Target, an antibiotic biosynthesis monooxygenase domain-containing protein from Mycobacterium: MTVIVLLELKFKPDEVGAGRELMGRTLETTRAFEGNLRTDVWVDEDDEAHWIIYEEWESVEHDEAYRAFRAGEGKVTQLPPLLAAPPVKTRYTTTDV

Starting minibinder, 63 residues: MKELLEFLEEFEDDELAQEVIEEVMRNFEEFGGDIYDLTPEEFKSFKEWVLNGIRKKRRERNR

Here is the predicted structure of the unmutated complex.
């Protein structure tokens, strides 16, 4: 069952440029990871430091394998210092309406 | 670890701060962090996020 993940990032105002460079490299790995169907970046029209990373995964298991990778070998240690708030991850399934 | 416990202890009687701390901890761990093995840089970020969150919630309550 396909799952949707929204990852909200709030960069410090003076770190948006560094954030763009870091996430450009980081998301290459995300898009290449087994089970990633799509990864897009949405930027708040009123706040260039406020992003949503939109991800589609083939299954919960694929999302969880990616998460485990980022908890260990793939940890992005350079990201937290750029953020004004902790990232917020929310996972969704779809419904027929 | 000792520094984390001392930081958390400052807020043990503050319900609003406790809510913020729990939220920051949950989000930190969901993003791949290990709250029980923080680097100095991660701990600095953790503290900034907690303090910023507390300030924001107090401002919202006083509006």
């Amino acid at each position: 069952m396909t799952v949707i993940v929204l990852l909200e990032l709030k960069f410090k105002p003076d770190e948006v440029g560094a954030g763009r460079e870091l996430m450009g490299r980081t998301l290459e790995t995300t898009r290449a990871f087994e089970g990633n169907l799509r990864t897009d970046v949405w930027v708040d029209e009123d706040d260039e430091a406020h992003w949503i990373i939109y991800e589609e995964w083939e299954s919960v298991e694929h999302d969880e394998a990616y998460r485990a990778f980022r908890a260990g070998e793939g940890k992005v240690t350079q990201l937290p210092p750029l953020l004004a708030a902790p990232p917020v991850k929310t996972r969704y399934t779809t419904t027929d309406v | 670890m000792k520094e984390l416990l001392e930081f958390l202890e400052e807020f043990e009687d503050d319900e609003l701060a406790q809510e913020v701390i729990e939220e920051v901890m949950r989000n930190f761990e969901e993003f791949g962090g290990d709250i029980y093995d923080l680097t100095p840089e991660e701990f600095k970020s953790f503290k900034e996020w907690v303090l910023n969150g507390i300030r924001k919630k107090r401002r919202e309550r006083n509006r």

The site centers on the target's proline-rich stretch from Leu79 to Pro87, together with Leu7. Binder helix 2 meets it through Val24, Asn27 and Phe31, and helix 3 through Ser45 and Trp49. Binder Glu42 and Glu48 form salt bridges with target Lys75 and Lys12, respectively.

All structures and binding effects here are computed, not measured. Each candidate edits the parent sequence, meaning the best binder so far, and replaces it only if predicted to bind better.

## Candidate 1

Problem: Does the G33A variant lose predicted affinity?

Solution: No, it is preserved, and the parent sequence stays. Either loop residue only grazes target Lys75. Binder Asn27 gains a hydrogen bond to the target's Pro87 backbone, perhaps offsetting lost packing against Leu79 and Pro86.

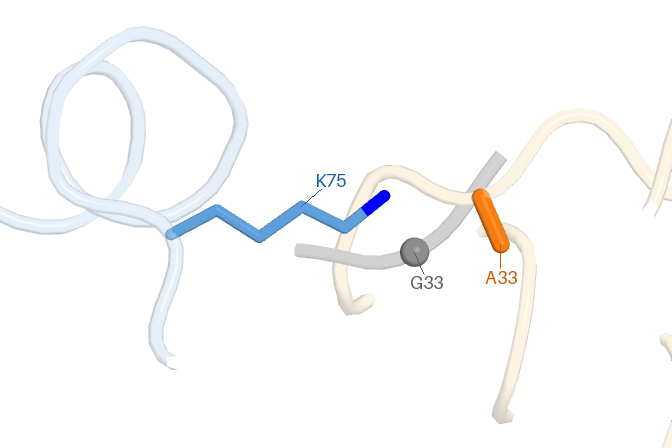
G33A beside target Lys75, with the old residue gray, the new orange and the target blue. Each close-up shows one of several predicted models, with close polar atoms joined by dashes; the text goes by what most predictions agree on, which may be fewer bonds.

## Candidate 2

Problem: Is the N27R variant predicted to bind more strongly?

Solution: Yes, far more strongly, and it becomes the parent sequence. Arginine keeps the contact with target Pro86 and also reaches Val88, suggesting that its longer chain covers more nonpolar surface.

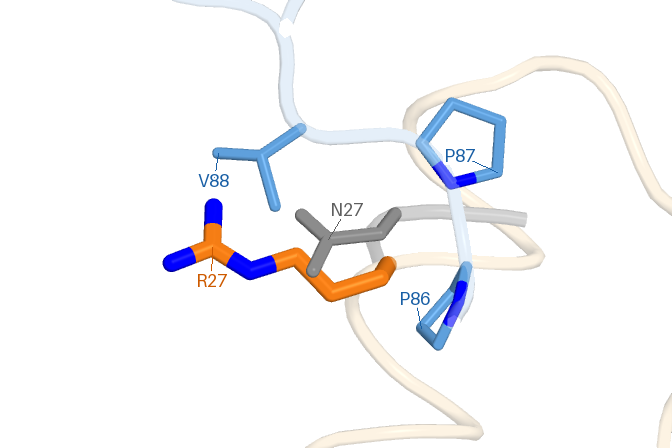
N27R beside target Pro86, Pro87 and Val88.

## Candidate 3

Problem: Is predicted binding preserved, improved or reduced following S45V+E48D+W49Y?

Solution: Reduced. On helix 3, Val45 adds target Pro81 and Asp48 keeps the salt bridge. Tyr49 loses target Pro87 and moves its hydrogen bond from the Leu83 backbone to that of Pro80. The smaller ring may be responsible, but no edit is isolated.

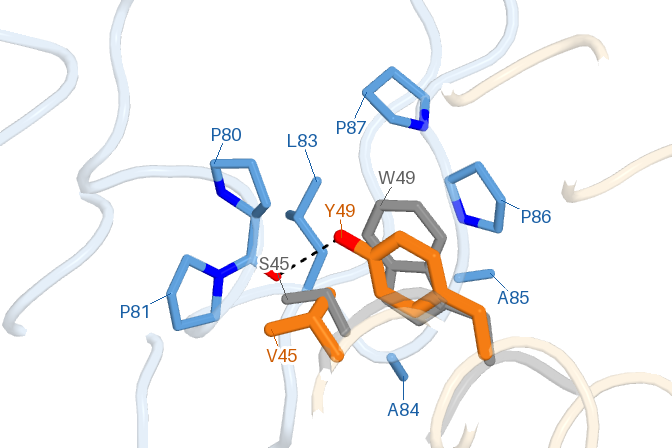
W49Y and S45V along the target's Pro80 to Pro87 stretch.

## Candidate 4

Problem: Would E30D+F31I+E41A+S45T be preferred over the parent sequence?

Solution: Yes, it is predicted to bind far better, and all four edits carry forward. Asp30 reaches target Lys89, Ile31 adds target Pro80, and Ala41 and Thr45 meet target Pro81. Binder Phe28 also settles against target Pro80. Broader packing seems to outweigh the loss of binder Glu42's salt bridge.

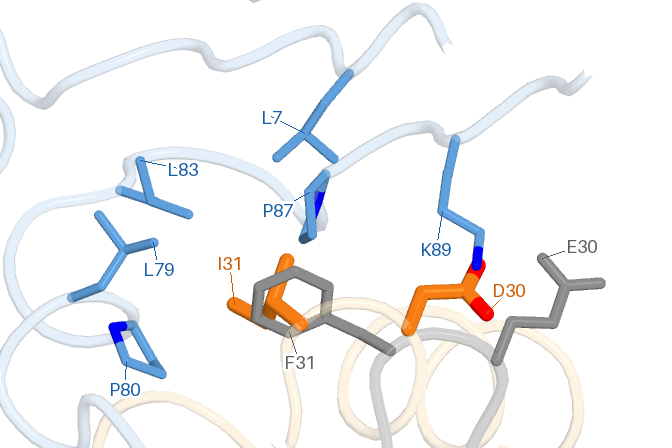
F31I and E30D with target Leu7, Leu79, Pro80, Pro87 and Lys89.

## Candidate 5

Problem: Is R27E+F28A+I31E+E48Y bad news for predicted binding?

Solution: Yes, very bad, and no reliable bound arrangement emerges. Plausible causes include putting a charge among the target's leucines, shrinking binder Phe28 and removing the acidic partner of target Lys12.

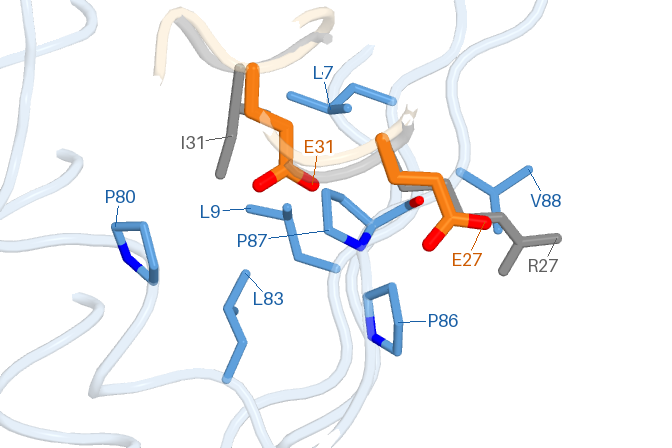
I31E and R27E overlaid on the earlier pose, near target Leu7, Pro80, Pro86 and Pro87.

## Candidate 6

Problem: Does the I31F variant lose predicted affinity?

Solution: Yes, a great deal. Phenylalanine keeps target Leu7 and Pro87 but trades Leu79 and Pro80 for Lys89. The binder shifts, and its Phe28 and Asp30 lose their contacts. A flat ring apparently fits this patch less well than branched isoleucine.

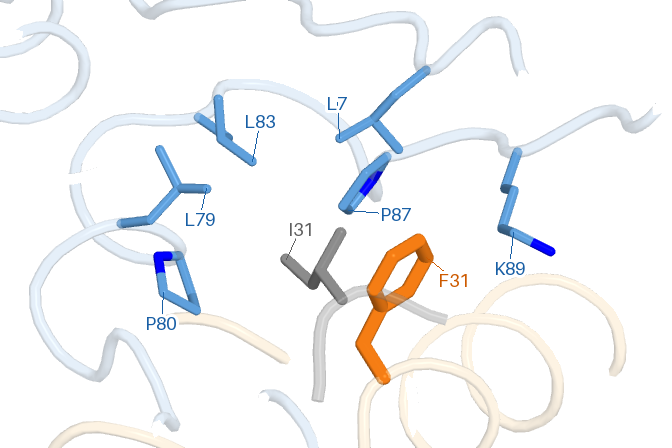
I31F among target Leu7, Leu79, Pro80, Pro87 and Lys89.

## Candidate 7

Problem: Is I31M+D34W+T45L predicted to bind more strongly?

Solution: No, far more weakly, and its placement is uncertain. Binder positions 31 and 45 both adjoin target Pro80 in the parent sequence, so longer side chains may crowd it, though the loop's new tryptophan could also contribute.

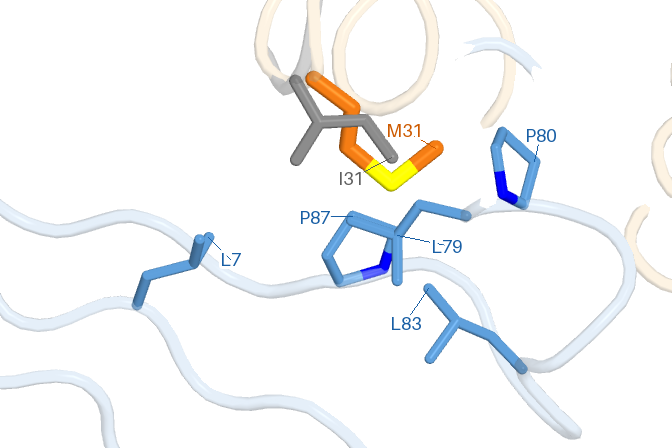
I31M overlaid on the earlier pose, near target Leu7, Leu79, Pro80 and Pro87.

## Candidate 8

Problem: Is predicted binding preserved, improved or reduced following I31V+T45L+W49F?

Solution: Greatly reduced, with no dependable model of the complex. All three replacements are hydrophobic, but they reshape the surface facing target Pro80, and phenylalanine cannot donate a hydrogen bond to the target's Leu83 backbone.

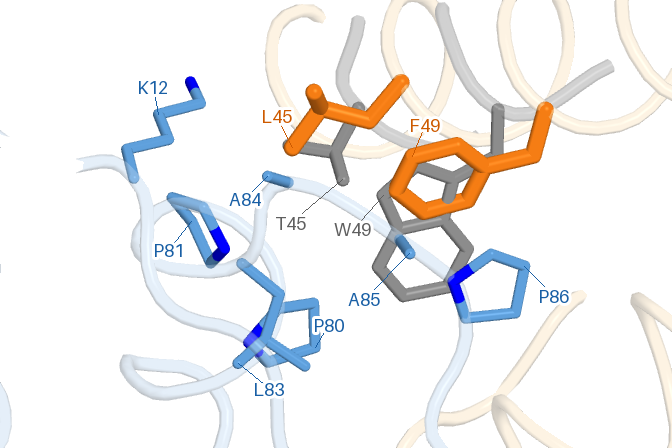
W49F and T45L near target Pro80, Pro81, Leu83 and Pro86.

## Candidate 9

Problem: Would V24N be preferred over the parent sequence?

Solution: No, the parent sequence is predicted to bind better. Both residues rest against target Pro86 from helix 2, so contacts alone do not explain this. A polar amide may suit the proline ring less well.

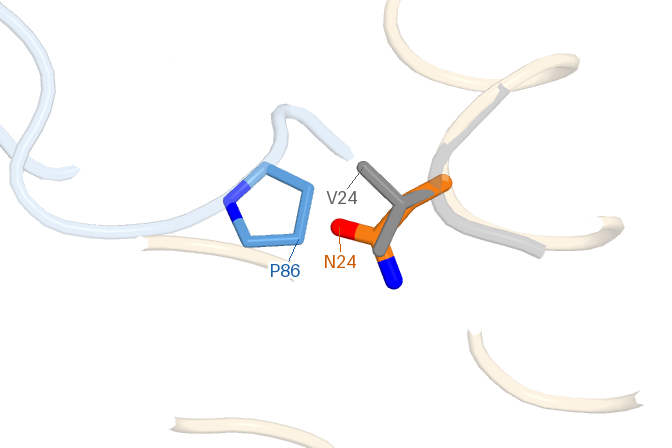
V24N beside target Pro86.

## Candidate 10

Problem: Is I31W bad news for modelled binding?

Solution: Yes, very bad. Tryptophan retains target Leu7, Leu79 and Pro87, but both it and binder Phe28 lose target Pro80. As with phenylalanine, aromatic bulk probably keeps helix 2 from seating closely.

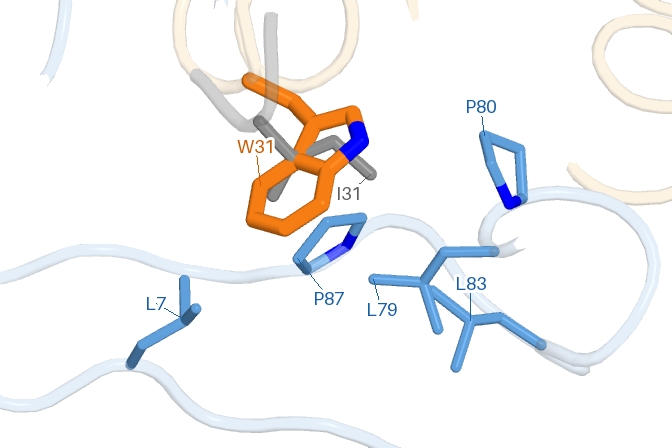
I31W among target Leu7, Leu79, Pro80 and Pro87.

## Candidate 11

Problem: Does R27Q+I31F+G32V+A41E lose predicted affinity?

Solution: Yes, heavily. Gln27 gives up target Pro87, Phe31 loses target Leu7 and Pro80, and Glu41 leaves target Pro81. Val32's new contacts with target Lys75 and Pro80 apparently cannot compensate. I31F is costly alone, making it a likely contributor.

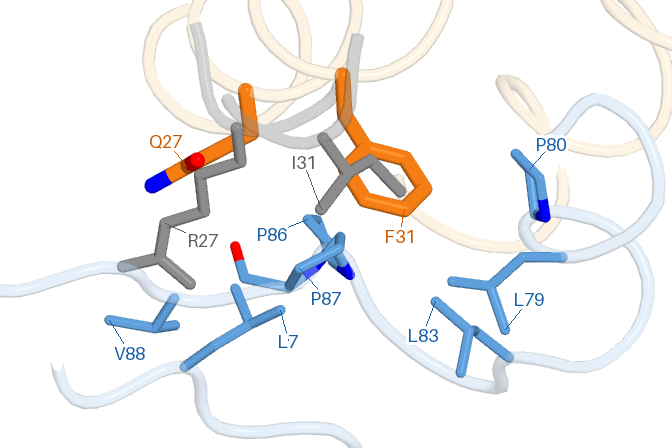
I31F and R27Q near target Leu7, Pro80, Pro86 and Pro87.

## Candidate 12

Problem: Is L5F+L38M+K57L predicted to bind more strongly?

Solution: Yes, and it becomes the parent sequence. These positions, in helix 1, a loop and helix 3, make no lasting target contact before or after. Binder Glu42 gains target Pro80, hinting at an indirect effect, but the contacts leave the cause unclear.

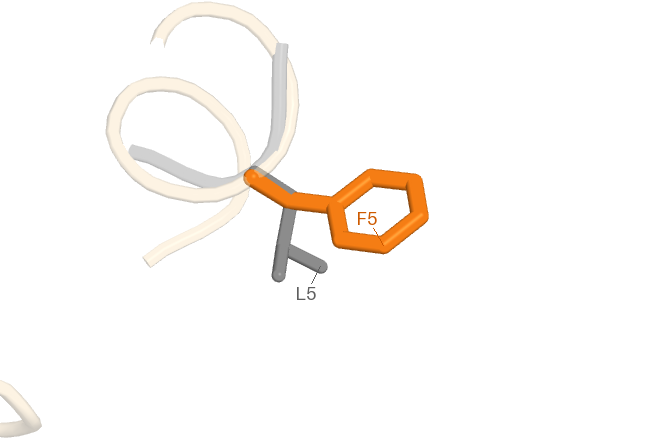
L5F, with no target residue close enough to draw.

## Candidate 13

Problem: Is predicted binding preserved, improved or reduced following D34N?

Solution: Preserved, so the edit is not kept. Either loop residue merely brushes target Lys75, suggesting that the negative charge adds little.

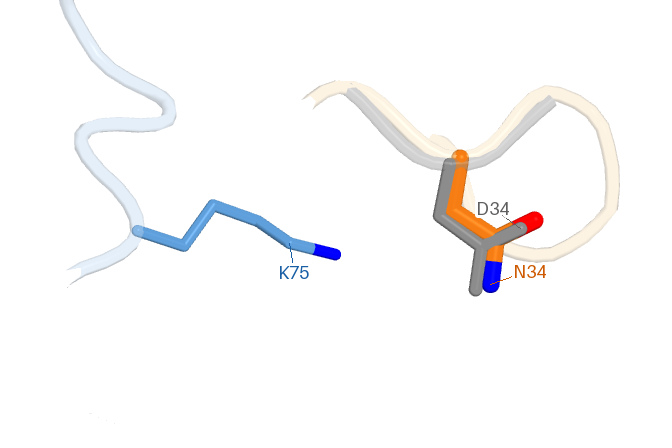
D34N beside target Lys75.

## Candidate 14

Problem: Would E10Q be preferred over the parent sequence?

Solution: No, neither is predicted to bind better. This position on binder helix 1 stays off the interface, charged or neutral.

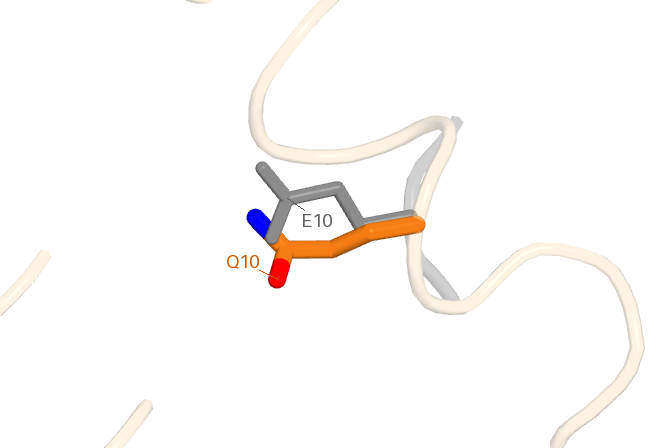
E10Q, with no target residue within drawing range.

## Candidate 15

Problem: Is A41K bad news for predicted binding?

Solution: No, neither good nor bad, and alanine stays. Both residues contact target Pro81, with lysine's hydrocarbon stem presumably standing in for the methyl group.

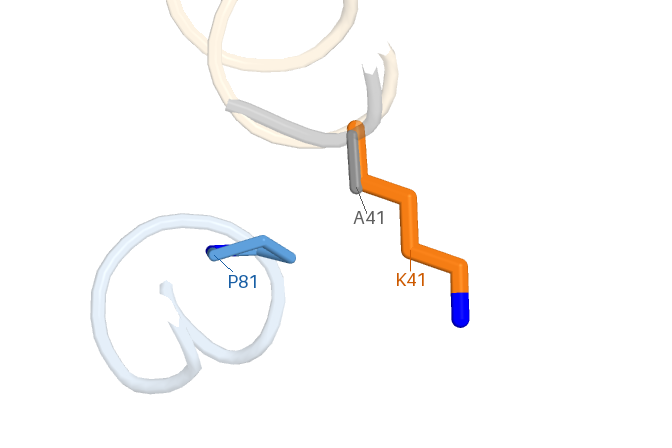
A41K beside target Pro81.

## Candidate 16

Problem: Does the E42H variant lose predicted affinity?

Solution: Yes, sharply. Histidine adds target Pro81 and a hydrogen bond to the Thr77 backbone, yet binder Val24, Thr39 and Ala41 lose their packing. The local gain may come at the expense of the wider fit.

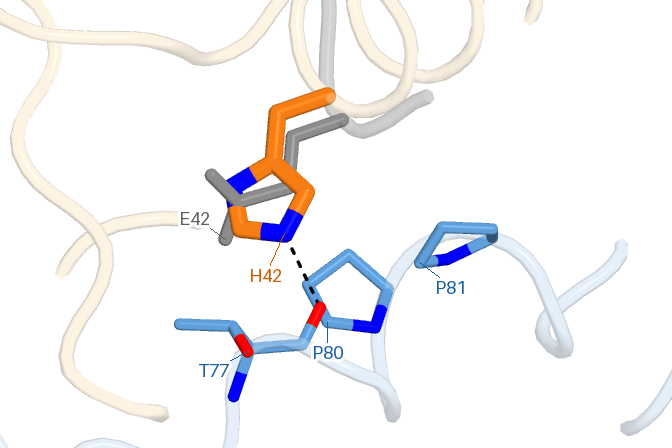
E42H with target Thr77, Pro80 and Pro81.

## Candidate 17

Problem: Is the W49M variant predicted to bind more strongly?

Solution: No, far more weakly. Methionine still touches target Leu83, Ala85 and Pro86, but loses Pro80, Pro87 and the hydrogen bond to the Leu83 backbone. Tryptophan's broad ring and NH donor both seem useful here.

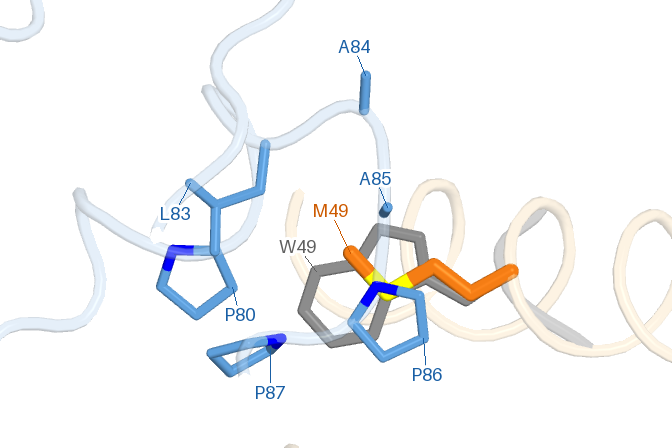
W49M near target Pro80, Leu83, Ala85, Pro86 and Pro87.

## Candidate 18

Problem: Is predicted binding preserved, improved or reduced following R27K+D30S+D34I+W49Y?

Solution: Greatly reduced, and the binder cannot be placed with confidence. Losing its Trp49 is a plausible cause, although the edits at 27 and 30 also replace partners of target Pro86, Pro87 and Lys89.

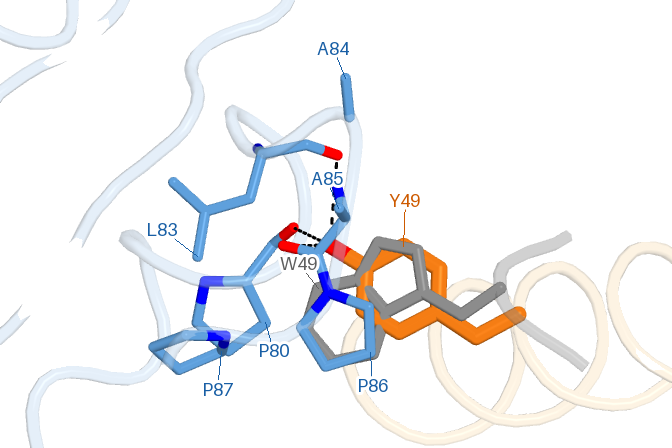
W49Y near target Pro80, Leu83, Pro86 and Pro87.

## Candidate 19

Problem: Would R27I+F28M+E42D+T45K be preferred over the parent sequence?

Solution: No, the parent sequence is predicted to bind far better. The variant has no clear docking position, so its contacts are unknown. Removing binder Arg27 or bringing a charge against target Pro80 and Pro81 could each hurt.

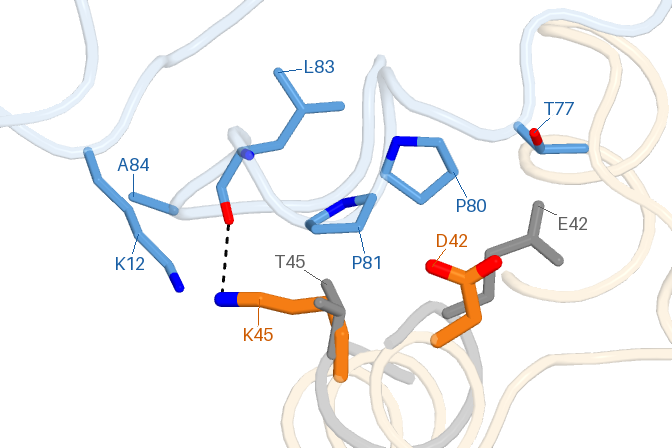
T45K and E42D near target Thr77, Pro80 and Pro81.

## The resulting design

Candidate 12 is the overall best, predicted to bind far better than the start. It carries L5F+N27R+E30D+F31I+L38M+E41A+S45T+K57L.

Final sequence: MKELFEFLEEFEDDELAQEVIEEVMRRFEDIGGDIYDMTPAEFKTFKEWVLNGIRKLRRERNR

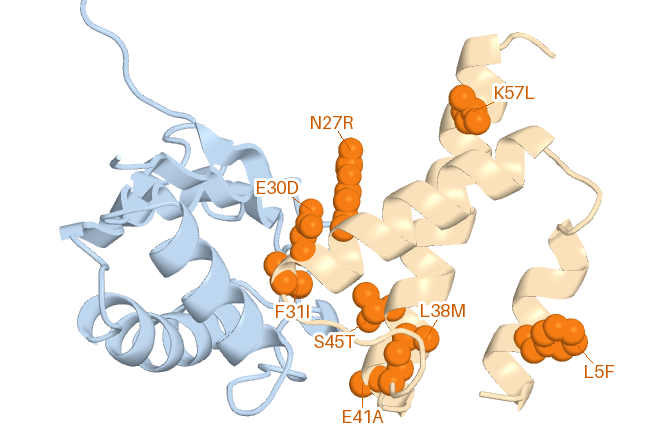
The final complex, with the target pale blue, the binder pale orange and side chains that differ from the start as orange spheres.

## What this target wants

The predictions favor closely fitted packing over the target's prolines and leucines. At binder position 31 they favor isoleucine, spanning target Leu7, Leu79, Pro80 and Pro87. At 49 they favor tryptophan, which covers the target loop and hydrogen-bonds to its Leu83 backbone. Beside target Pro86, long Arg27 and nonpolar Val24 each outperform asparagine.

Around this core, the favored binder places Phe28, Ala41, Glu42 and Thr45 against the target's Pro80 and Pro81 pair, Asp30 against target Lys89, and Glu48 opposite target Lys12, though most of these contributions are not isolated. Binder positions 10, 33, 34 and 41 tolerate the single edits tried.

The predictions disfavor aromatic rings at 31, histidine at 42, smaller replacements for Trp49, and edits that add a local contact while unseating the surrounding packing.